# Side-chain swaps in a minibinder against 8-oxo-dGTP diphosphatase

The target is 8-oxo-dGTP diphosphatase from Pseudomonadota.

Target sequence: MSSGTEAHKPRIRVVAAAMFDAEGRVLIAERPAGKHMAGRWEFPGGKIGEAEPEERALVRELREELGVEVLESRPFMRLSHEYEDRHVELSMWLVERFTGVPRGLDGQRLKWVLPRQLDDEDILEADRPFVEALQRLDTQRFETQDR

Starting binder: SDAEFFARFFPEFLKFAIDYFREKLGDEDFSFSEVTDEELEEVWREFQRENPELIAEYRRRLRRQQ

Modelled complex:
Amino acid sequence: MSSGTEAHKPRIRVVAAAMFDAEGRVLIAERPAGKHMAGRWEFPGGKIGEAEPEERALVRELREELGVEVLESRPFMRLSHEYEDRHVELSMWLVERFTGVPRGLDGQRLKWVLPRQLDDEDILEADRPFVEALQRLDTQRFETQDR
Amino acid sequence: SDAEFFARFFPEFLKFAIDYFREKLGDEDFSFSEVTDEELEEVWREFQRENPELIAEYRRRLRRQQ
């Protein structure tokens, strides 16, 4: 069939985490100096390995980058981005329970931010739909709209 | 304290909402990107119906902050 001209663009799968603290803030991480888009902020996570289940990748990435152990998690939202040279799938997971205190083990800065205040942060454009989703779930907006 | 209550309240609603939509859409196909504002209002109403005491407390604490 395809005479080898259907070279597929690389398919990059990425997992990201919505981790909350006791005050309802979500964790974001600054991309370290020397990396692409250094200084921009993103949800913690990383590439999913070939044949690696998403949840396993989430657990591995958060252990490696933050030094935390994920105890309970569930998928929340998927996004697809089509670029000229690659296809990127982003999968956001809700981390319901974890142990350990997050630390930027790759030298990244960490920040805990309320969902409604994420607009003030320089978040990677690809992660913006996750910001919007978290803000849509702000229960205080339901209360004011019911008036 | 109020801060501790609100910190626990939001994750409870979030977990309920995800479970609700997973049942409606199926676990394998679930993505929050497909949830409409009308569906969010529906799950908020359902959460209130199933958690009346929690909602009453939530509203009492919200009023104290105003």
């Amino acid at each position: 069939m395809s005479s080898g001209t259907e070279a597929h663009k690389p398919r990059i799968r990425v997992v990201a985490a919505a981790m909350f603290d006791a005050e309802g803030r979500v964790l974001i991480a600054e991309r370290p100096a020397g990396k692409h888009m250094a200084g921009r902020w993103e949800f913690p996570g990383g590439k999913i390995g070939e044949a690696e289940p998403e949840e396993r990748a989430l657990v591995r990435e958060l252990r490696e980058e933050l030094g935390v152990e994920v105890l309970e998690s569930r998928p929340f939202m998927r996004l697809s981005h089509e670029y000229e040279d690659r296809h990127v799938e982003l999968s956001m997971w809700l981390v319901e329970r974890f142990t350990g205190v997050p630390r930027g083990l790759d030298g990244q800065r960490l920040k805990w931010v309320l969902p409604r205040q994420l607009d003030d942060e320089d978040i990677l454009e690809a992660d913006r739909p996750f910001v919007e989703a978290l803000q849509r779930l702000d229960t205080q907006r339901f209360e004011t709209q019911d008036r | 304290s109020d801060a501790e209550f609100f910190a626990r309240f939001f994750p409870e609603f979030l977990k309920f909402a995800i479970d609700y939509f997973r049942e409606k859409l199926g676990d394998e196909d679930f993505s929050f990107s497909e949830v409409t504002d009308e569906e969010l209002e529906e799950v908020w109403r359902e959460f209130q119906r199933e958690n009346p005491e929690l909602i009453a407390e939530y509203r009492r604490r919200l009023r104290r902050q105003q």

All structures and outcomes here are computed rather than measured, so real binding may differ.

1. The Ala3Ile/Phe10Lys/Asp37Trp/Tyr58Asn variant is predicted to be a far worse binder than the starting design, our first incumbent. Originally, binder Phe10 lies against target Phe20 and Leu137, binder Asp37 forms a salt bridge with target Arg136, and binder Tyr58 hydrogen-bonds to target Thr139 and Gln140. The variant cannot be placed reliably. A lysine in a hydrophobic patch is a reasonable suspect, but the other swaps could matter as much.

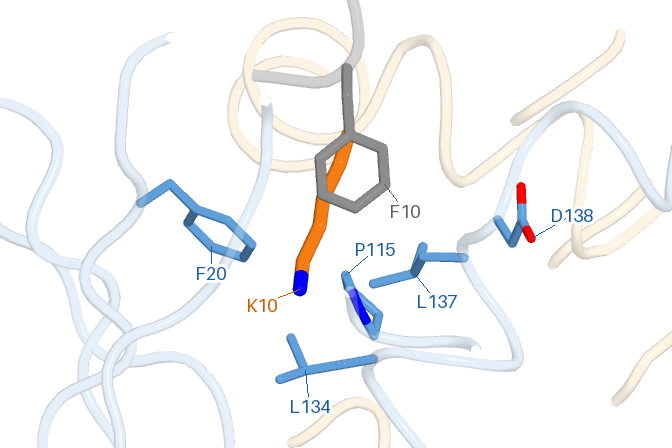
Phe10Lys overlaid on the earlier pose, with the old side chain gray, the new one orange and target residues, including Phe20 and Leu137, blue. In every panel, a dashed line is a polar contact in that particular model; some don't hold up in repeat predictions, and the text doesn't count them.

2. Judged against the incumbent, Glu12Ala/Arg22Ala/Phe30Pro/Thr36Ser confers greatly diminished predicted binding. Removing binder Arg22 should ease repulsion from target Arg74, yet no trustworthy pose emerges. Proline removes the binder ring resting on target Phe76 and also restricts the loop backbone, which may outweigh any relief.

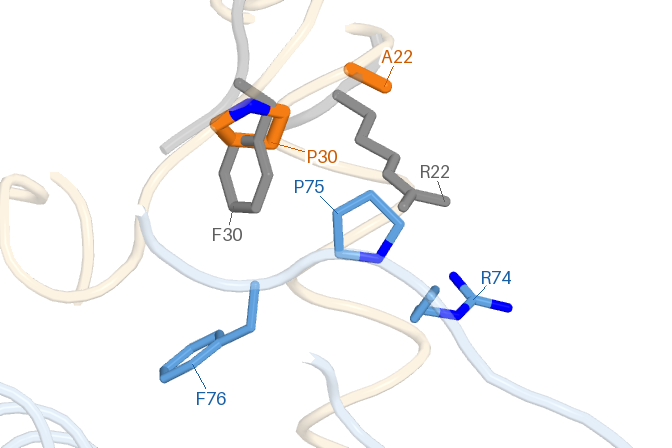
Arg22Ala/Phe30Pro overlaid on the earlier pose beside target Arg74, Pro75 and Phe76.

3. The modelled interface after Phe10Leu/Asp19Asn/Arg22Lys/Phe32Asn is far less stable. In the incumbent, binder Phe32 reaches from the loop to target Phe76, Met77, Ala133 and Leu137, while binder Asp19 pairs with target Arg74. Asparagine supplies neither a broad nonpolar face nor a negative charge, so both sites probably suffer, though the new arrangement is too uncertain to check.

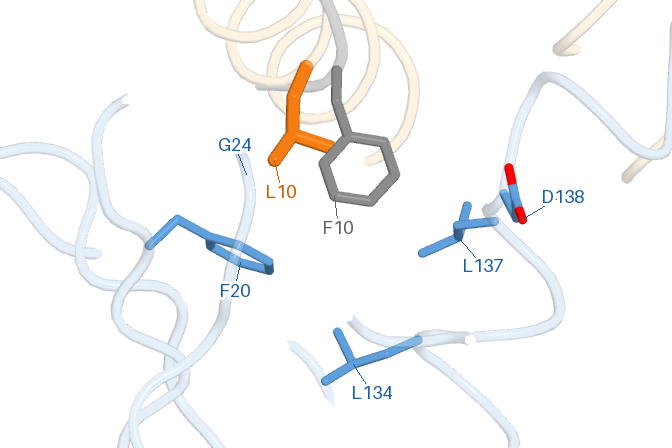
Phe10Leu superimposed on the earlier pose near target Phe20, Leu134 and Leu137.

4. Predicted binding under Ile18Arg/Ser31Gly is impaired. Ile18, on the binder's first helix, touches target Arg74, Phe76 and Leu94, and binder Ser31 hydrogen-bonds to the backbone of target Arg78. There is no dependable new pose, but arginine would bring positive charge to a greasy spot beside another arginine, and glycine may loosen the loop.

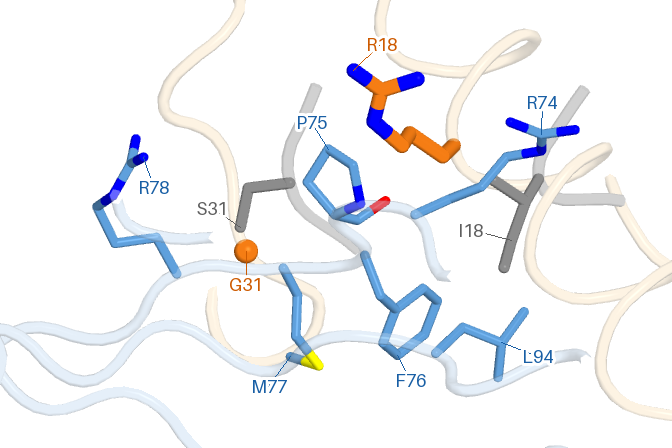
Ile18Arg/Ser31Gly with target Arg74, Phe76, Arg78 and Leu94.

5. The Lys15Glu/Arg22His/Phe30Leu/Glu41Lys variant is expected to bind much more poorly than the incumbent. Binder Lys15 sits against target Glu96, so reversing its charge could set two acids side by side. The binder also gives up the Phe30 ring beside target Phe76. With no credible placement for the variant, neither explanation can be confirmed.

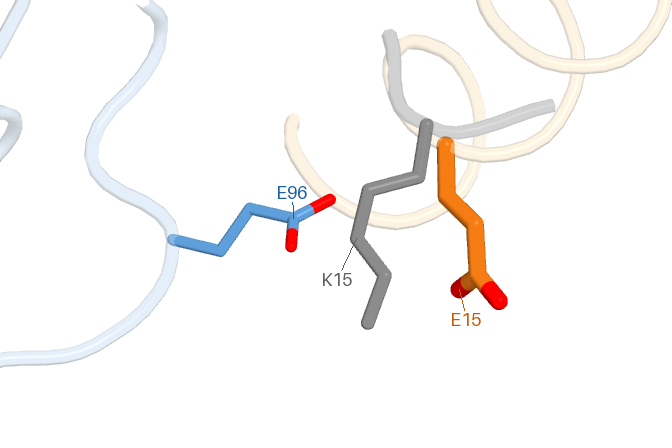
Lys15Glu laid over the earlier pose next to target Glu96.

6. Compared with the incumbent, Lys15Leu/Phe32Leu/Ser33Thr/Tyr58Arg gives sharply reduced computed binding. The binder's position is again unresolved. Leucine keeps binder position 32 hydrophobic, but may not span the space between target Phe76 and Leu137 as a ring does. Losing binder Tyr58's hydrogen bonds, or the positive charge beside target Glu96, could also contribute.

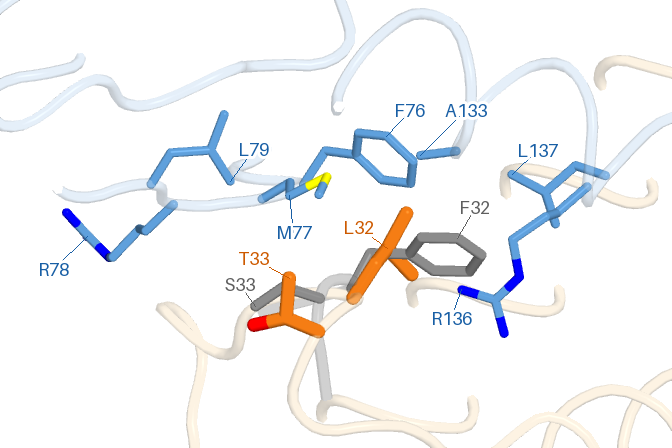
Phe32Leu/Ser33Thr overlaid on the earlier pose among target Phe76, Met77, Arg78 and Leu137.

7. The interface after Ile18Phe/Asp29Trp is predicted to be far more stable, and this variant becomes the incumbent. Binder Asp29 has no lasting partner, whereas tryptophan there lies along target Arg78, Leu79 and Ser80. Binder Phe18 keeps the contact with target Phe76 and exchanges target Arg74 and Leu94 for Met77. The whole binder shifts, bringing its Pro11 onto target Phe20 and breaking its Asp19 salt bridge to target Arg74. Burying a large ring at an idle loop position plausibly helps, though neither swap is tested alone.

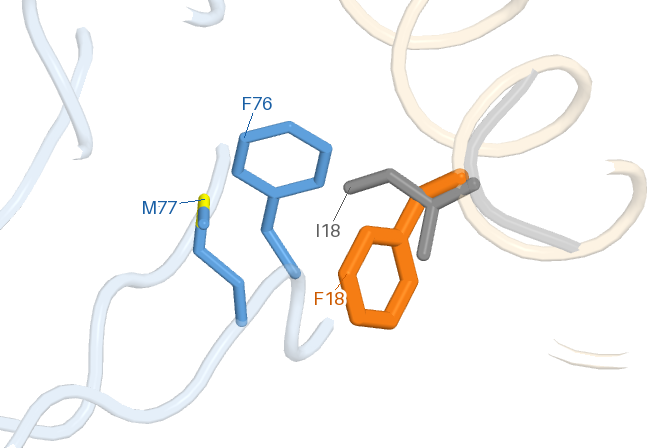
Ile18Phe beside target Phe76 and Met77, with the old binder laid onto the new pose.

8. Modelled binding under Ala3Ser/Phe9Tyr/Phe13Leu/Phe32Gly is severely impaired. In the new incumbent, binder Phe13 covers target Leu137, Thr139 and Phe142, and binder Phe32 meets target Ala133 and Leu137. Shrinking one side chain and deleting the other probably strips much of the cover from this target helix, although the variant yields no reliable structure of the complex.

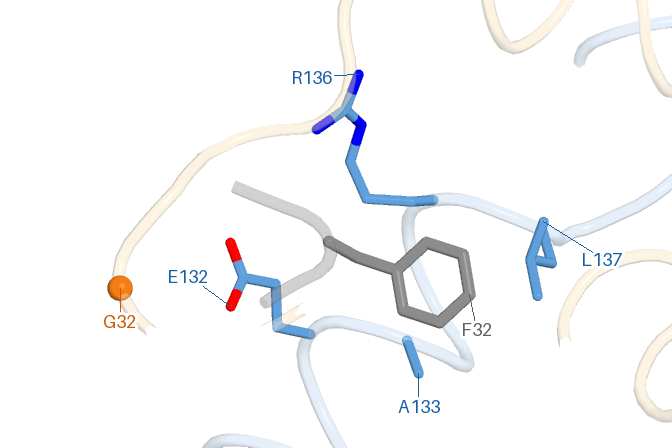
Phe32Gly superimposed on the earlier pose by target Ala133, Arg136 and Leu137.

9. The Ala7Ile/Phe9Trp variant is a far worse predicted binder than the incumbent. Both positions, on the binder's first helix, only graze the target beforehand. Now Ile7 presses on target Asp21 and Trp9 hydrogen-bonds to target Thr139. Elsewhere some packing is gained, but binder Glu12 loses its salt bridge to target Arg74 and binder Ser33 its backbone hydrogen bond to target Glu132. These exchanges do not readily explain so large a drop.

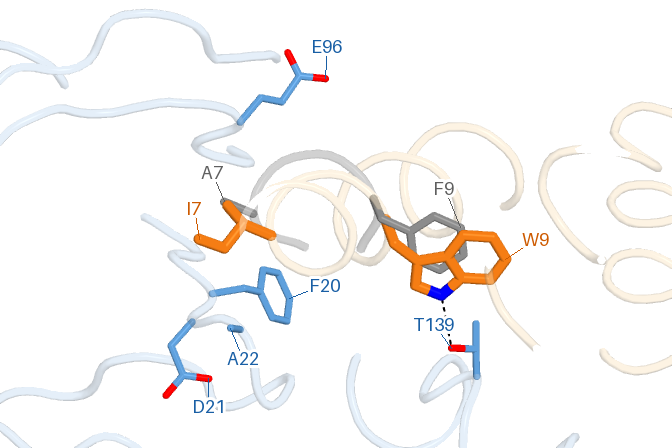
Ala7Ile/Phe9Trp with target Phe20, Asp21 and Thr139.

10. Set against the incumbent, Phe32Tyr/Leu62Lys confers much weaker predicted binding. Binder Tyr32 retains the phenylalanine's contacts and adds target Phe76, while Lys62, on the binder's third helix, just brushes target Gln140. The losses lie elsewhere: binder Leu14 leaves target Leu134, and binder Trp44 and Arg59 lose their packing and salt bridge, respectively, with target Glu143. The harm may therefore be indirect, and it cannot be assigned to either swap.

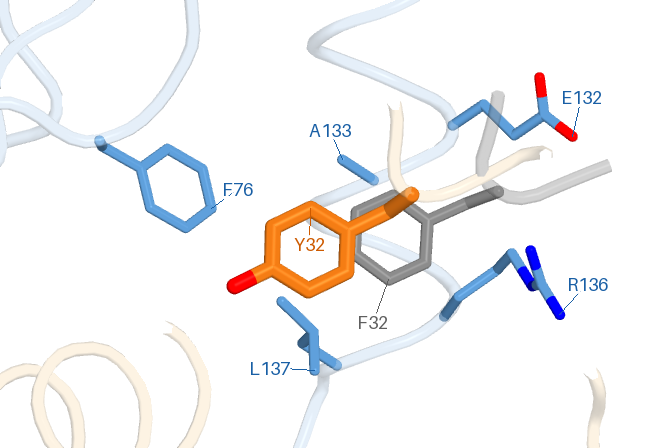
Phe32Tyr among target Phe76, Ala133, Arg136 and Leu137.

11. The computed interface after Pro11Leu/Phe18Thr/Phe32Tyr/Ser33Leu is much more stable, and all four swaps carry forward. The pose shifts, and binder Leu33 rests on target Leu79 and Pro129, trading a backbone hydrogen bond to target Glu132 for nonpolar contact. Binder Tyr32 adds target Phe76 and Met77, while the smaller Thr18 still reaches target Phe76. Binder Leu11 touches less than proline does, so any benefit there may come from a more regular helix. Phe32Tyr also appears in variant 10, so the accompanying swaps evidently matter.

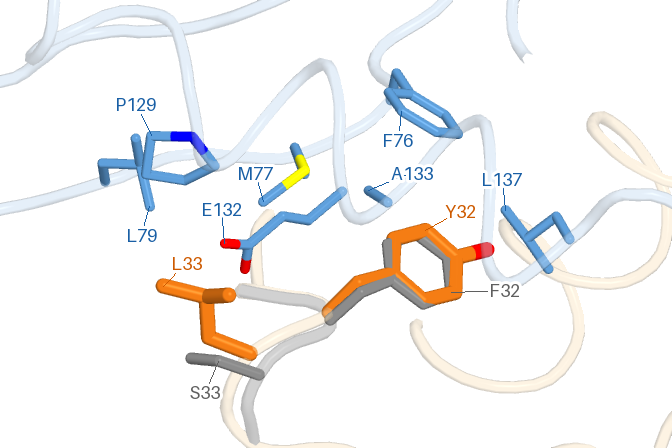
Phe32Tyr/Ser33Leu near target Phe76, Met77, Leu79 and Pro129, with the old binder laid onto the new pose.

12. Binding under Phe9Gln/Lys15Asn is predicted to be impaired relative to this new incumbent. Binder position 9 exchanges packing on target Thr139 for a hydrogen bond to target Arg141. Binder Asn15 avoids lysine's repulsion from target Arg74, but reduces the salt bridge with target Glu96 to a hydrogen bond. Binder Phe13 also leaves target Phe142, and binder Leu33 leaves target Leu79. The new polar contacts, which compete with water, apparently do not repay these losses.

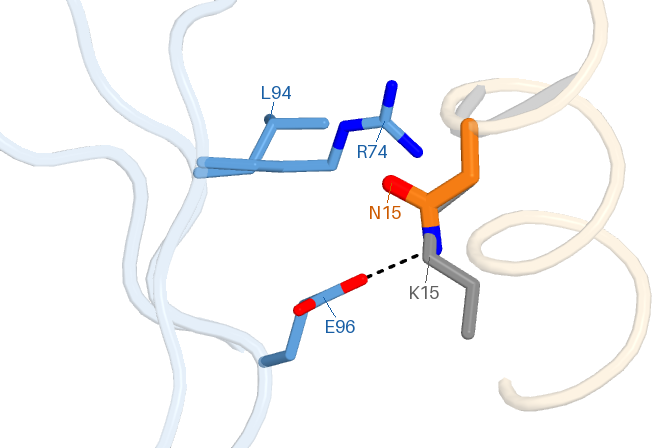
Lys15Asn with target Arg74, Leu94 and Glu96.

13. The Phe10Tyr/Thr18Ser/Val35Phe/Arg59Lys variant is modelled as a worse binder than the incumbent. Binder Tyr10 and Ser18 gain hydrogen bonds to the target backbone at Leu134 and Pro75, but give up contact with target Leu137 and Phe76, respectively. Binder Phe35 merely keeps valine's backbone bond, and the shorter Lys59 loses the salt bridge to target Glu143. Again, added hydrogen bonds seem a poor exchange for packing and a charge pair.

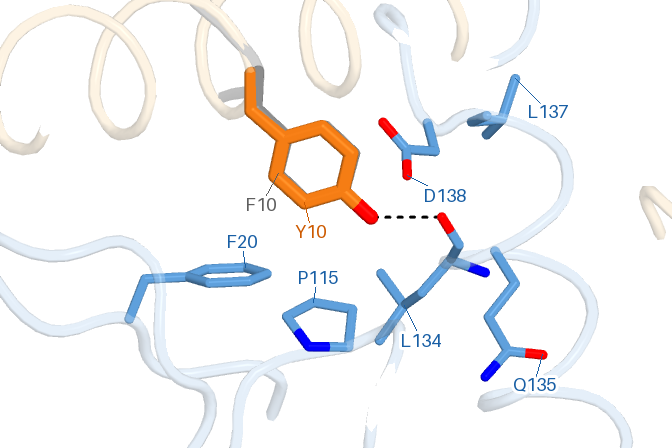
Phe10Tyr surrounded by target Phe20, Pro115, Leu134, Leu137 and Asp138.

14. Judged against the incumbent, Ala3Val/Leu14Phe confers diminished predicted binding. Binder Val3 picks up target Glu23, and Phe14 meets the same target residues as leucine: Phe20, Phe76, Leu94, Leu134 and Leu137. Nearby, binder Lys15 loses its salt bridge to target Glu96 and binder Thr18 lifts off target Phe76. This suggests that leucine already fills the pocket and a ring nudges the helix outward.

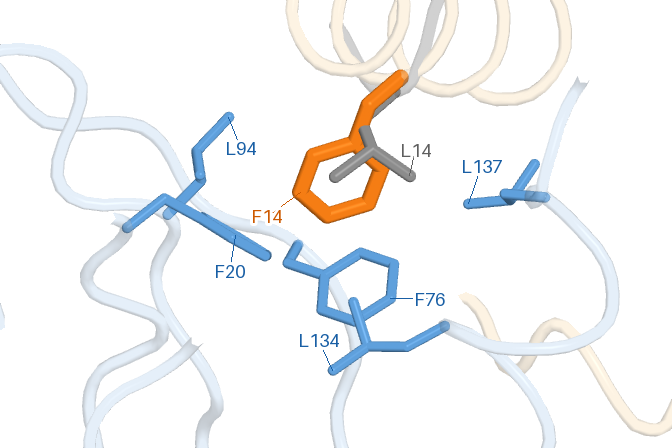
Leu14Phe among target Phe20, Phe76, Leu94, Leu134 and Leu137.

15. The interface after Glu4Phe/Arg22Ile/Glu41Thr/Trp44Leu is expected to be far less stable. Trp44, on the binder's second helix, spans target Thr139, Phe142 and Glu143, of which leucine reaches only Phe142. Binder Thr41 has no steady partner, and the binder's Lys15 salt bridge disappears. Other binder residues close in on target Phe142, and like-charge pairings with target Glu23 and Arg74 are removed, but this seemingly cannot offset the lost contacts.

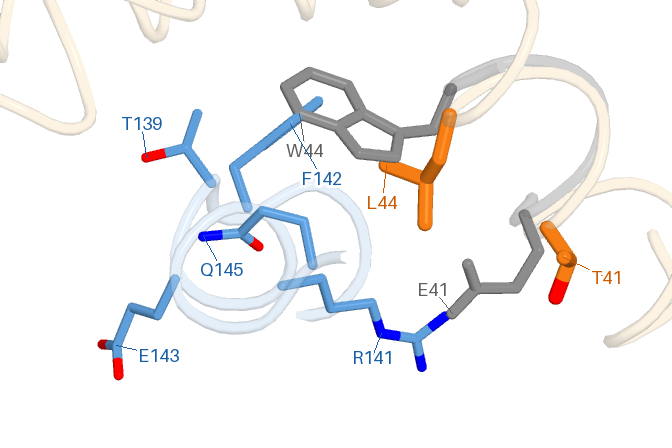
Trp44Leu/Glu41Thr beside target Thr139, Phe142 and Glu143.

16. Computed binding under Phe10Arg/Leu40Val is heavily impaired. Binder Arg10 forms a salt bridge with target Asp138 but abandons the ring's contacts with target Phe20, Pro115 and Leu137. The shorter binder Val40 keeps target Phe142 and no longer reaches target Arg136. A charge pair at the rim probably cannot replace a buried ring, which also fits the lysine in variant 1.

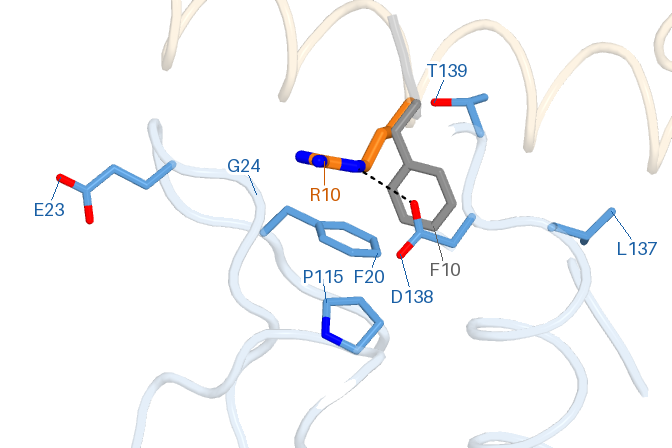
Phe10Arg with target Phe20, Pro115, Leu137 and Asp138.

17. The Ala3Glu/Ala17Val/Phe30Glu/Glu41Val variant is predicted to bind less well than the incumbent. Binder Val17 gains packing on target Leu137, and Val41 stays on target Phe142. In the binder's loop, Glu30 lies against target Arg78 but lacks the main-chain hydrogen bond that Phe30 makes there. That pairing may matter more than complementary charge, though mixed changes elsewhere blur the picture.

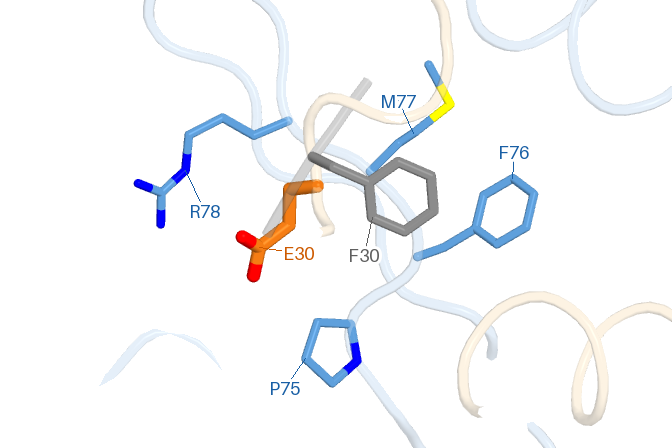
Phe30Glu alongside target Pro75, Phe76, Met77 and Arg78.

18. Relative to the incumbent, Ala3Val/Leu11Glu/Leu14Glu/Tyr58Phe gives greatly reduced modelled binding. No convincing pose is found. The likeliest culprit is binder Glu14, which would bury a charge among target Phe20, Phe76 and the surrounding leucines. Binder Phe58 also lacks the hydroxyl with which tyrosine can bond to target Thr139 and Gln140.

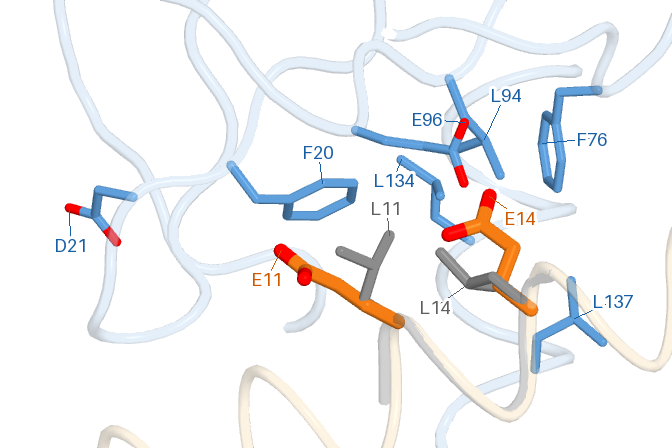
Leu14Glu/Leu11Glu overlaid on the earlier pose near target Phe20, Phe76, Leu94 and Glu96.

19. The predicted interface after Ala7Asn/Ser31Arg is much less stable. Binder position 7 moves from touching target Glu23 to touching target Ala22 and Gly24, with a hydrogen bond to the backbone of target Asp21. Binder Arg31 only skims target Arg78. Meanwhile binder Thr18 and Leu33 come away from target Phe76 and Leu79, but other packing appears, so the contacts leave the size of the loss unexplained.

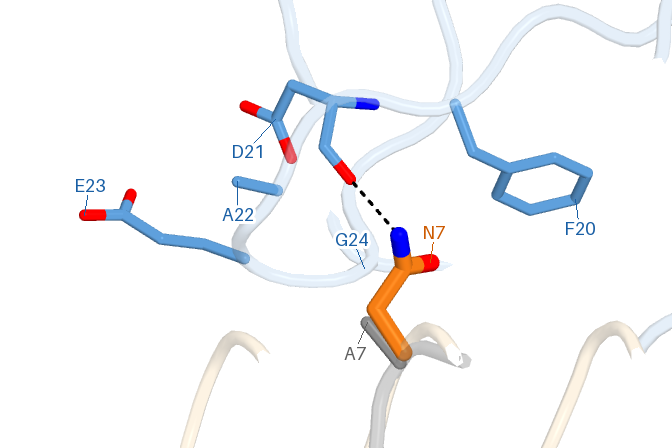
Ala7Asn beside target Asp21, Ala22, Glu23 and Gly24.

The best design overall is variant 11, which differs from the start by Pro11Leu/Ile18Thr/Asp29Trp/Phe32Tyr/Ser33Leu. Its interface is modelled with confidence, and its predicted binding is far better than the starting design's.

Final binder: SDAEFFARFFLEFLKFATDYFREKLGDEWFSYLEVTDEELEEVWREFQRENPELIAEYRRRLRRQQ

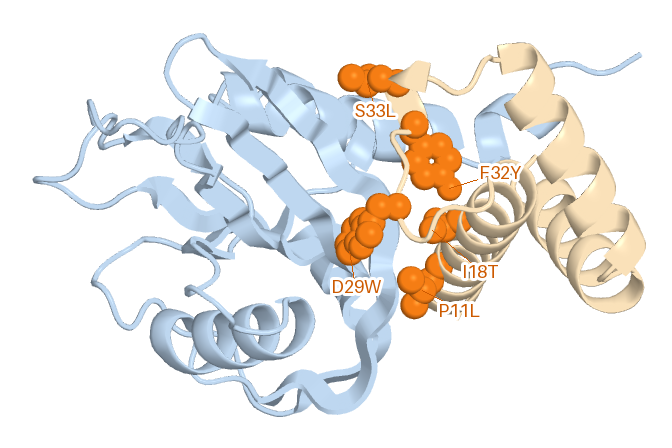
The final complex, with the target pale blue, the binder pale orange and side chains that differ from the start as orange spheres.

So what does this target want? Every variant combines swaps, so preferences at single positions are inferences. The predictions favor a nonpolar face on the binder's first helix, with Phe10, Phe13 and a leucine-sized residue at 14 covering the patch around target Phe20, Phe76, Leu94 and Leu137. Binder position 18 accepts Ile, Phe or Thr in their respective settings, each touching target Phe76. At the edge, binder Lys15 and Asp19 pair with target Glu96 and Arg74.

In the binder's loop, the predictions favor large hydrophobic side chains: Trp29 against the target's strands, an aromatic ring at 32 between target Phe76 and Leu137, and Leu33 on target Leu79 and Pro129. Backbone hydrogen bonds from binder positions 30 and 35 tie the loop to target Arg78 and Arg136. Further along, binder Trp44 and Tyr58 hold the target stretch from Thr139 to Glu143, flanked by salt bridges from binder Asp37 to target Arg136 and from binder Arg59 to target Glu143.

The predictions argue against charge at binder positions 10 and 14, extra bulk at 14, larger residues at 7, and smaller replacements for the rings at 13, 30, 32 and 44. They also discourage buying a new hydrogen bond or salt bridge at the cost of existing hydrophobic packing.